The target is an SIS domain-containing protein from Alphaproteobacteria.

Target sequence: MSLSKKLNNFIKKYESNFVSILKKIQKKDILNLCNQILDVKKKKSKIMIFGNGAGASIASHFANDLTNTSGIRAMSYDNTAQITCLSNDYLFQNWVKKIINFYANNNDLVILLSASGNSKNMINAAKFCKKKKINYFSITGFKKQNKLNLNSSNKIWINSLSYNYVEMSQLFILLSIVDFFNKNN

Starting minibinder sequence: LTKKDARELIAILQPQADPLRAQVLAVMDKPNGDASDEDDQILESIEDPLYAQFMVVQNKIDALERVIAQ

Structure prediction before any mutation:
Amino acid sequence: MSLSKKLNNFIKKYESNFVSILKKIQKKDILNLCNQILDVKKKKSKIMIFGNGAGASIASHFANDLTNTSGIRAMSYDNTAQITCLSNDYLFQNWVKKIINFYANNNDLVILLSASGNSKNMINAAKFCKKKKINYFSITGFKKQNKLNLNSSNKIWINSLSYNYVEMSQLFILLSIVDFFNKNN
Amino acid sequence: LTKKDARELIAILQPQADPLRAQVLAVMDKPNGDASDEDDQILESIEDPLYAQFMVVQNKIDALERVIAQ
């Protein structure tokens, strides 16, 4: 089989798998996130969003895109000085928690992205939010009974063990919400 | 392994998973408000083994659920 035919077959199956994953996401959980973002807008508070790796890029873009298109304030707080300084001073597992401690107000929404749902820095951030009664929402994949999903009912779970399918699904959900608000202001 | 057999095995395993899940949730919720960072580390050392025990049982249930879904 030629490289071209192998690639076409792979992309076709990859697309089919991705669509299948998206169809299984609970729409009620997407609606719950939408409602909490609308509450942020109503209260004139802000969104703080965090992720690791590709999740950090997704968080940064979502924060910019939502703010630019809807006027709902969102920030990712992820410049190199913040990440490196806070990780060095307080350990990597605590840098997100420290940012939340420094910048979150009670009516803010924290969004935590973790493909596994077991990333230690996201779990520590979620536990801090719960302790301080700061609203937070997680978007995870892999195992349904991951620690972020156990910590709160404010969750979306993506049924895939693939980092790339989970991360593409996270971006799909978040940008779908941006487009929804832009079309239904 | 039949879908009927998988459902019967889940019925045996679920009563084992549910108490472990409840113990994990209880430990995750214990520092409600006033726990120090040191107390959080101590609670994590209790939480992680309980979560591992829970996931041993839950992974078996998840595998059986996949049989039912086929």

All structures here were modelled, and each verdict on binding came from computation rather than measurement.

## Mutant 1: Met28

Changing Met28 to Leu in the binder's first helix reduced predicted binding. Methionine had lain against the target's Lys147, Leu150 and Asn151, whereas leucine reached only Leu150. The shorter, branched side chain probably could not span this patch, and the starting design remained the incumbent.

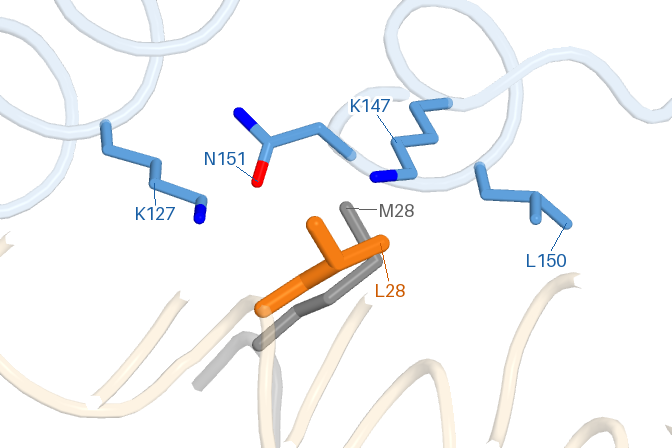
Met28 to Leu near target Lys147, Leu150 and Asn151, with the old side chain gray, the new one orange and target residues blue. In every panel, a dashed line is a polar contact in that particular model; a bond that most other predictions lack is treated as absent in the text.

## Mutant 2: Ala52

Ala52 to Glu, in the second helix, left predicted binding essentially unchanged. Neither side chain made lasting contact with the target, so the added charge apparently had no partner. The change was not kept.

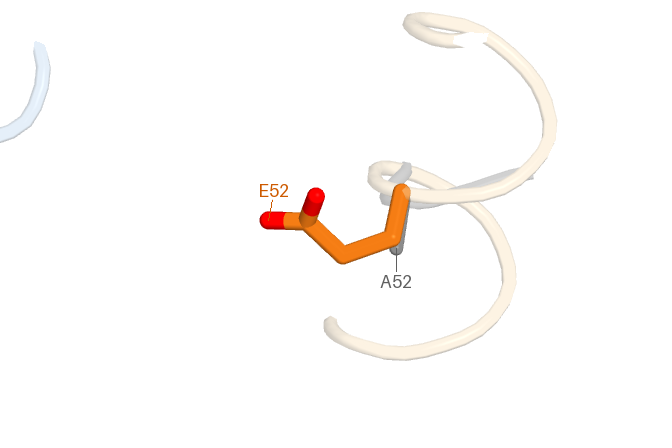
Ala52 to Glu, with no target residue near enough to draw.

## Mutant 3: Asp29, Asp40 and Tyr51

With Asp29 to Trp, Asp40 to Glu and Tyr51 to Glu, predicted binding was sharply reduced, and the binder could not be placed reliably.

In the incumbent, Asp29 formed a salt bridge with target Lys130, while Asp40 only grazed Lys97. Tyr51, in the second helix, hydrogen-bonded to target Asn118 and the Gln145 backbone and nestled against Asn118, Lys147 and Leu150. Losing that ring is a plausible cause, though tryptophan also removed the charge facing Lys130.

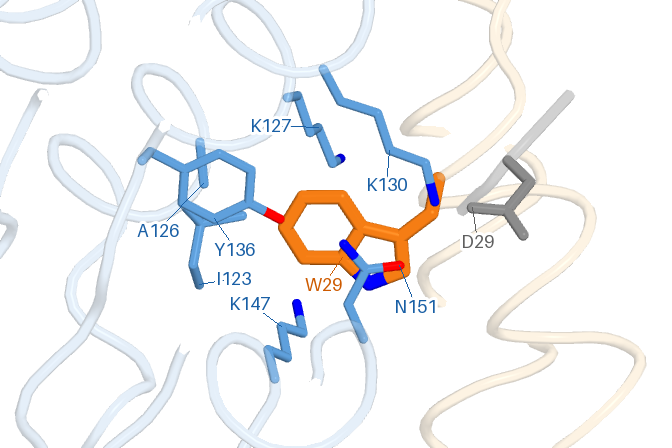
Asp29 to Trp, with target residues including Lys127, Lys130 and Asn151.

## Mutant 4: Asn32, Tyr51 and Met55

Asn32 to Trp, Tyr51 to Arg and Met55 to Ser together greatly reduced predicted binding, leaving no trustworthy model of the complex. Asn32, in the connecting loop, had had no steady partner, while Met55 had rested against target Lys143. Serine offers much less surface there, and arginine would bring positive charge close to target Lys147. Either could have contributed.

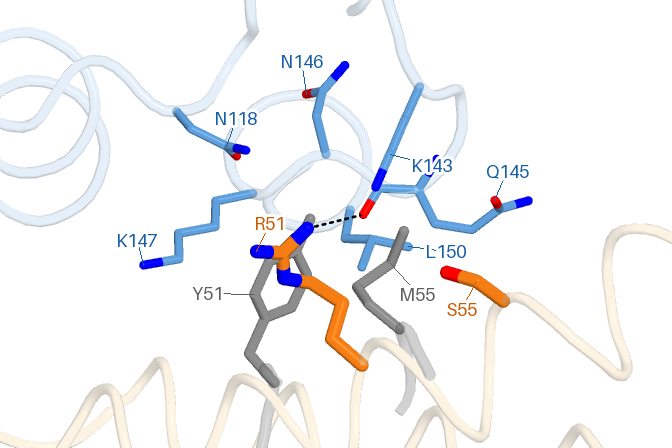
Tyr51 to Arg and Met55 to Ser near target Asn118, Lys143, Lys147 and Leu150.

## Mutant 5: Tyr51 and Phe54

Predicted binding was reduced when Tyr51 to Trp was paired with Phe54 to Leu. Tryptophan leaned on target Asn146 and Lys147 but made neither of tyrosine's hydrogen bonds, and leucine lost phenylalanine's contact with Gln145.

Binder Val24 picked up target Leu150, but Met28 let go of it, and Met55 left target Lys143. An aromatic ring at 51 may not be enough without the hydroxyl, although the change at 54 confounds that reading.

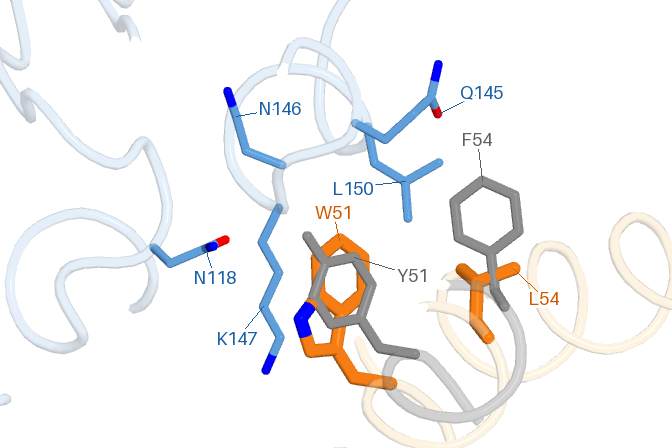
Tyr51 to Trp and Phe54 to Leu near target Asn118, Gln145, Asn146 and Lys147.

## Mutant 6: Gln58

After Gln58 to Arg, in the second helix, predicted binding was about the same. Both side chains lay against target Gln145, suggesting that a long polar residue served with or without a charge. The incumbent kept its glutamine.

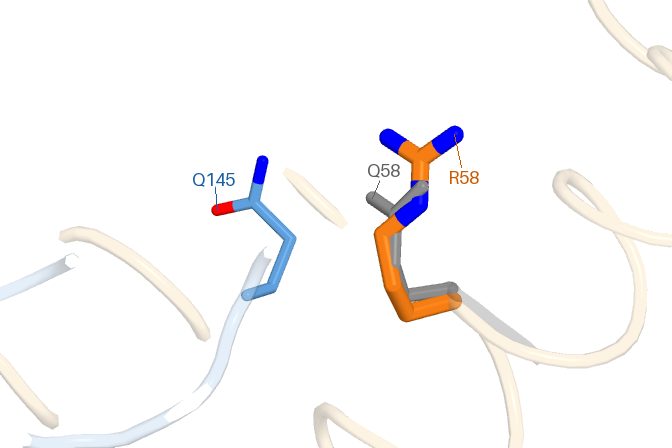
Gln58 to Arg beside target Gln145.

## Mutant 7: Asp48 and Phe54

Asp48 to Glu with Phe54 to Thr, both in the second helix, reduced predicted binding. Glutamate preserved the salt bridge to target Lys147, and binder Glu47 gained close contact with that lysine. Threonine, however, lost touch with target Gln145. Binder Arg21 also lost its hydrogen bond to Gln145, and Met28 its contact with Leu150.

Both smaller replacements for Phe54 had given up Gln145, which suggests the broad ring was useful, though neither was tested alone.

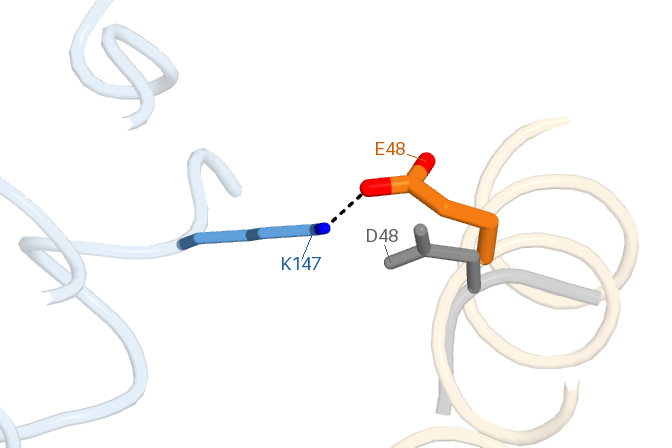
Asp48 to Glu beside target Lys147.

## Mutant 8: Arg21, Met28 and Asp37

The combination of Arg21 to Trp, Met28 to Thr and Asp37 to Glu reduced predicted binding heavily, and no dependable binding arrangement emerged. Arg21, in the first helix, had hydrogen-bonded to target Gln145 and lain against Leu150, while Asp37, in the loop, had paired with Lys97.

Shortening Met28 had already been costly by itself, so threonine is a suspect. The bulky tryptophan and longer acid may have added to the loss.

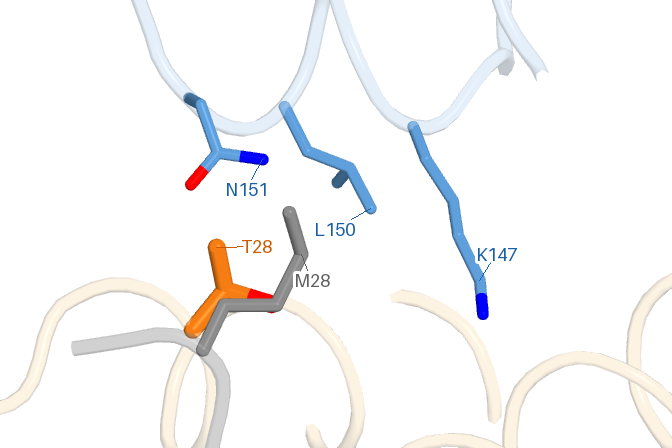
Met28 to Thr near target Lys147, Leu150 and Asn151.

## Mutant 9: Leu25 and Glu44

Leu25 to Met and Glu44 to Asp, one in each helix, improved predicted binding, and this mutant became the incumbent. Aspartate retained the salt bridge to target Lys120. Met25 only brushed target Leu150, where leucine had sat firmly, and binder Met28 lost that contact too. These contacts do not explain the gain, and neither change can be credited separately.

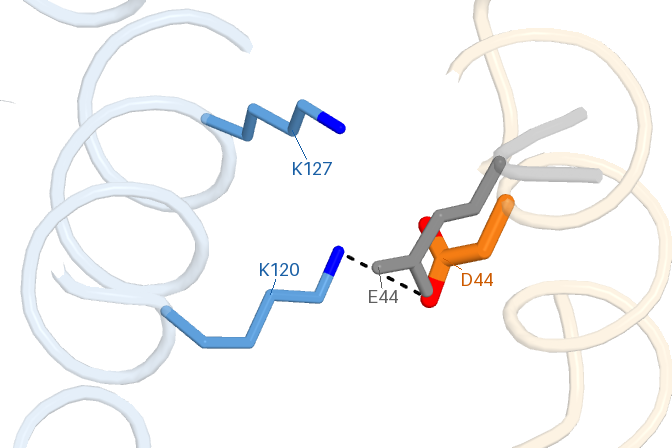
Glu44 to Asp near target Lys120 and Lys127.

## Mutant 10: Asn32, Tyr51 and Met55

Asn32 to Asp, Tyr51 to Glu and Met55 to Asp left predicted binding far below the incumbent's, with no reliable placement of the binder. In the incumbent, Asn32 made a backbone hydrogen bond with target Lys131.

Acids might seem suited to a lysine-rich surface. However, Tyr51 and Met55 had been lying against target Lys147 and Lys143, whose side chains are largely hydrocarbon, and short acids probably could not replace that packing.

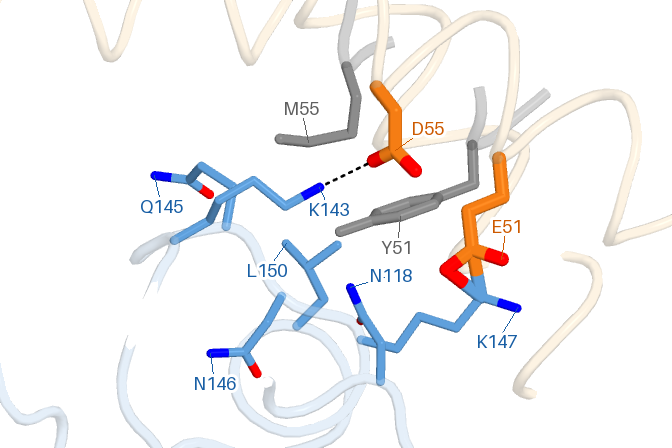
Tyr51 to Glu and Met55 to Asp near target Asn118, Lys143, Lys147 and Leu150.

## Mutant 11: Asp29

Lengthening Asp29 to Glu in the first helix left predicted binding effectively unchanged. The salt bridge to target Lys130 survived, and glutamate added some packing against it. The flexible lysine apparently accommodated either acid, and the incumbent retained aspartate.

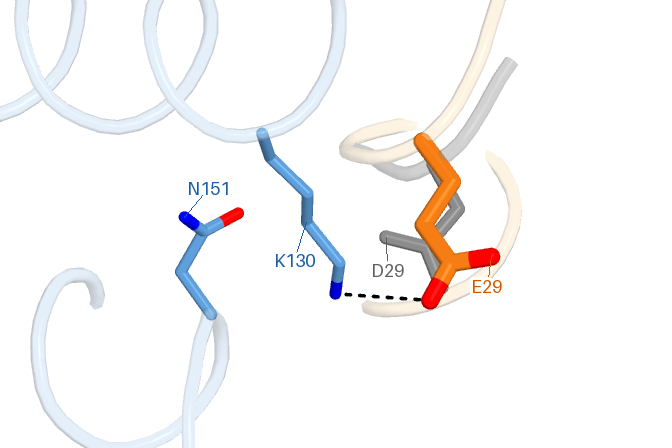
Asp29 to Glu near target Lys130 and Asn151.

## Mutant 12: Asp48 and Tyr51

A large reduction in predicted binding followed Asp48 to Tyr and Tyr51 to Trp. Tyr48 gave up the salt bridge to target Lys147 and instead hydrogen-bonded to and rested on Lys120. Trp51 touched target Asn146, Lys147 and Leu150 but again lacked tyrosine's hydrogen bonds, and binder Met55 again left Lys143. The added aromatic surface apparently did not make up for the lost interactions.

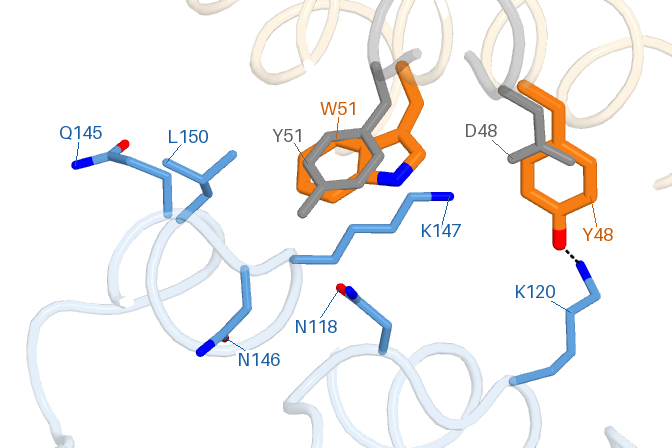
Asp48 to Tyr and Tyr51 to Trp near target Asn118, Lys120, Asn146 and Lys147.

## Mutant 13: Met25, Pro31 and Asn32

Predicted binding improved with Met25 to Lys, Pro31 to Gly and Asn32 to Ser, and all were carried forward. Lys25 restored firm contact with target Leu150, presumably through its hydrocarbon stem.

In the loop, Gly31 skimmed target Lys127 and Lys131, where proline had made no steady contact. Ser32 hydrogen-bonded to target Asn124 and sat against it and Lys127, while binder Lys30 took over the backbone bond to Lys131. A more flexible loop may have settled closer, but no change was isolated.

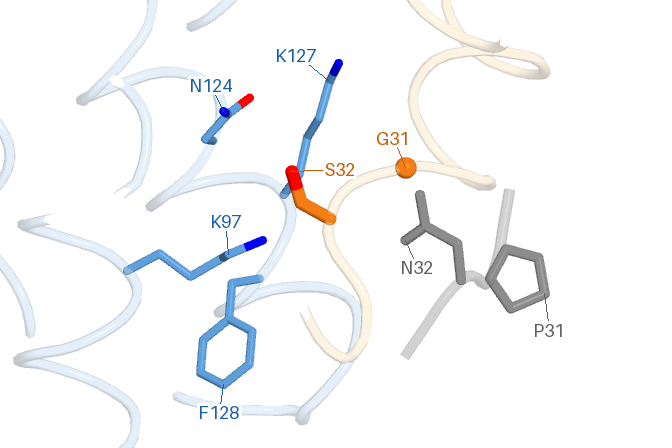
Pro31 to Gly and Asn32 to Ser near target Asn124, Lys127 and Phe128, with the old binder overlaid on the new pose.

## Mutant 14: Lys30 and Glu47

Lys30 to Pro, ending the first helix, and Glu47 to Arg, in the second, reduced predicted binding severely. Glu47 had formed salt bridges with target Lys127 and Lys147, whereas arginine put a positive charge beside Lys127, probably repelling it. Pro30 pressed against target Lys130 and Lys131 without the earlier backbone bond.

The binder shifted. Its Asp37 and Asp40 paired with target Lys97 and Lys127 respectively, but the Asp29 salt bridge, the Ser32 hydrogen bond and Met28's contact with Lys127 disappeared.

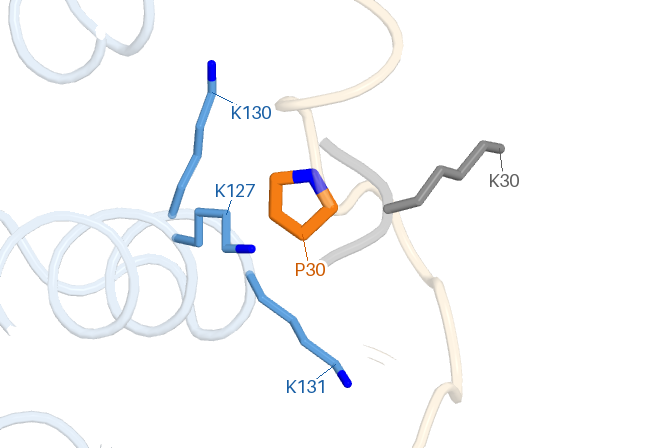
Lys30 to Pro near target Lys127, Lys130 and Lys131.

## Mutant 15: Arg21, Met28 and Asp37

Under Arg21 to Tyr, Met28 to Lys and Asp37 to Asn, predicted binding was greatly reduced. Tyr21 still touched target Leu150 but lost the Gln145 hydrogen bond. Lys28 lay against target Lys127 and Leu150, abandoning Lys147 and Asn151. Asn37 dropped the hydrogen bond that aspartate had been making to target Asn94, although binder Asp34 formed one instead.

Binder Lys30 and Ser32 lost their hydrogen bonds, and Lys25 ended up near the like charge of target Lys130. Extra positive charge amid the target's lysines was a plausible contributor.

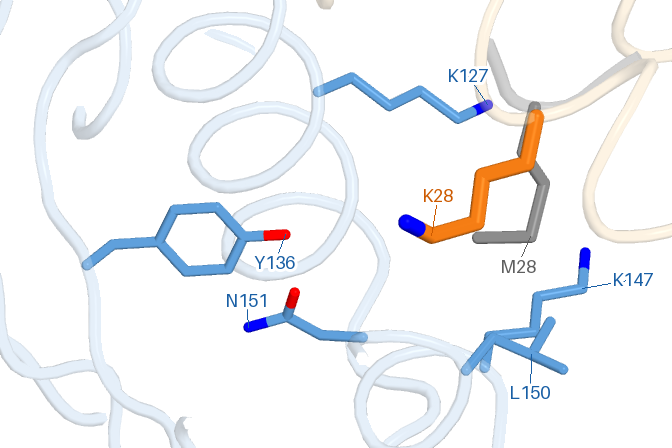
Met28 to Lys near target Lys127, Lys147, Leu150 and Asn151.

## Mutant 16: Ser36

Ser36 to Met, in the loop, improved predicted binding and was kept. Serine had had no steady partner, whereas methionine reached target Tyr90 and Leu91, a hydrophobic patch suited to its long nonpolar side chain.

Binder Asp34 gained a hydrogen bond to target Asn94 and a salt bridge to Lys97, and the Ala35 backbone also bonded to Asn94. The Lys30 and Ser32 hydrogen bonds were lost, so the loop seems to have traded them for a better anchor.

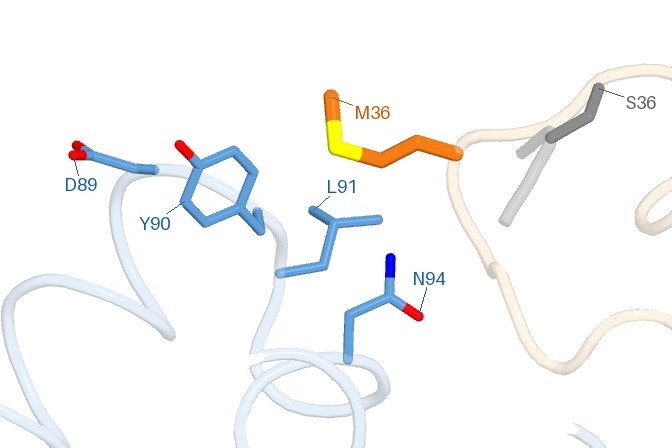
Ser36 to Met near target Tyr90, Leu91 and Asn94, with the old binder overlaid on the new pose.

## What the target wants

Mutant 16 was the best design overall, with a confidently modelled interface and predicted binding far better than the start's. It carried Leu25 to Lys, Pro31 to Gly, Asn32 to Ser, Ser36 to Met and Glu44 to Asp.

Final sequence: LTKKDARELIAILQPQADPLRAQVKAVMDKGSGDAMDEDDQILDSIEDPLYAQFMVVQNKIDALERVIAQ

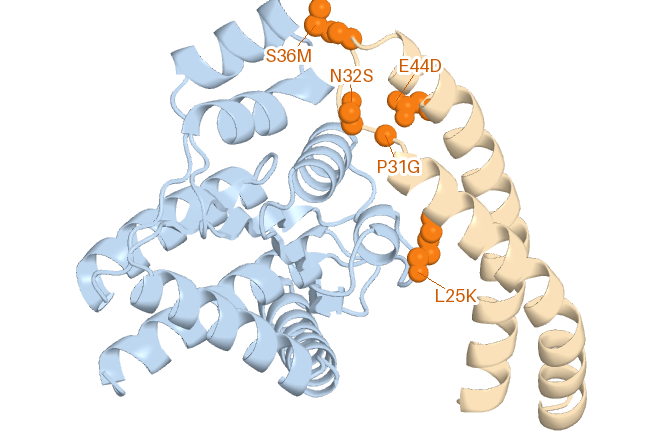
The final complex, with the target pale blue, the binder pale orange and side chains that differ from the start as orange spheres.

The predictions favored tyrosine at binder position 51, with its ring against target Lys147 and Leu150 and hydrogen bonds to Asn118 and the Gln145 backbone. Every mutant replacing it fared worse, though all carried other changes. Around it, the best design kept Arg21, Phe54 and a long polar residue at 58 against target Gln145, with Met55 and Asn59 at Lys143.

Single changes supported methionine at 28, reaching target Lys147 and Asn151, and at 36, covering Tyr90 and Leu91. The target's lysines were best met by binder acids: 29 for Lys130, 34 for Lys97, 44 for Lys120 and Lys127, 47 for Lys127 and Lys147, and 48 for Lys147.

The predictions argued against shortening Met28 and, less directly, against shrinking Phe54 or Met55, putting any charge at 51, or placing positive charge at 28 or 47.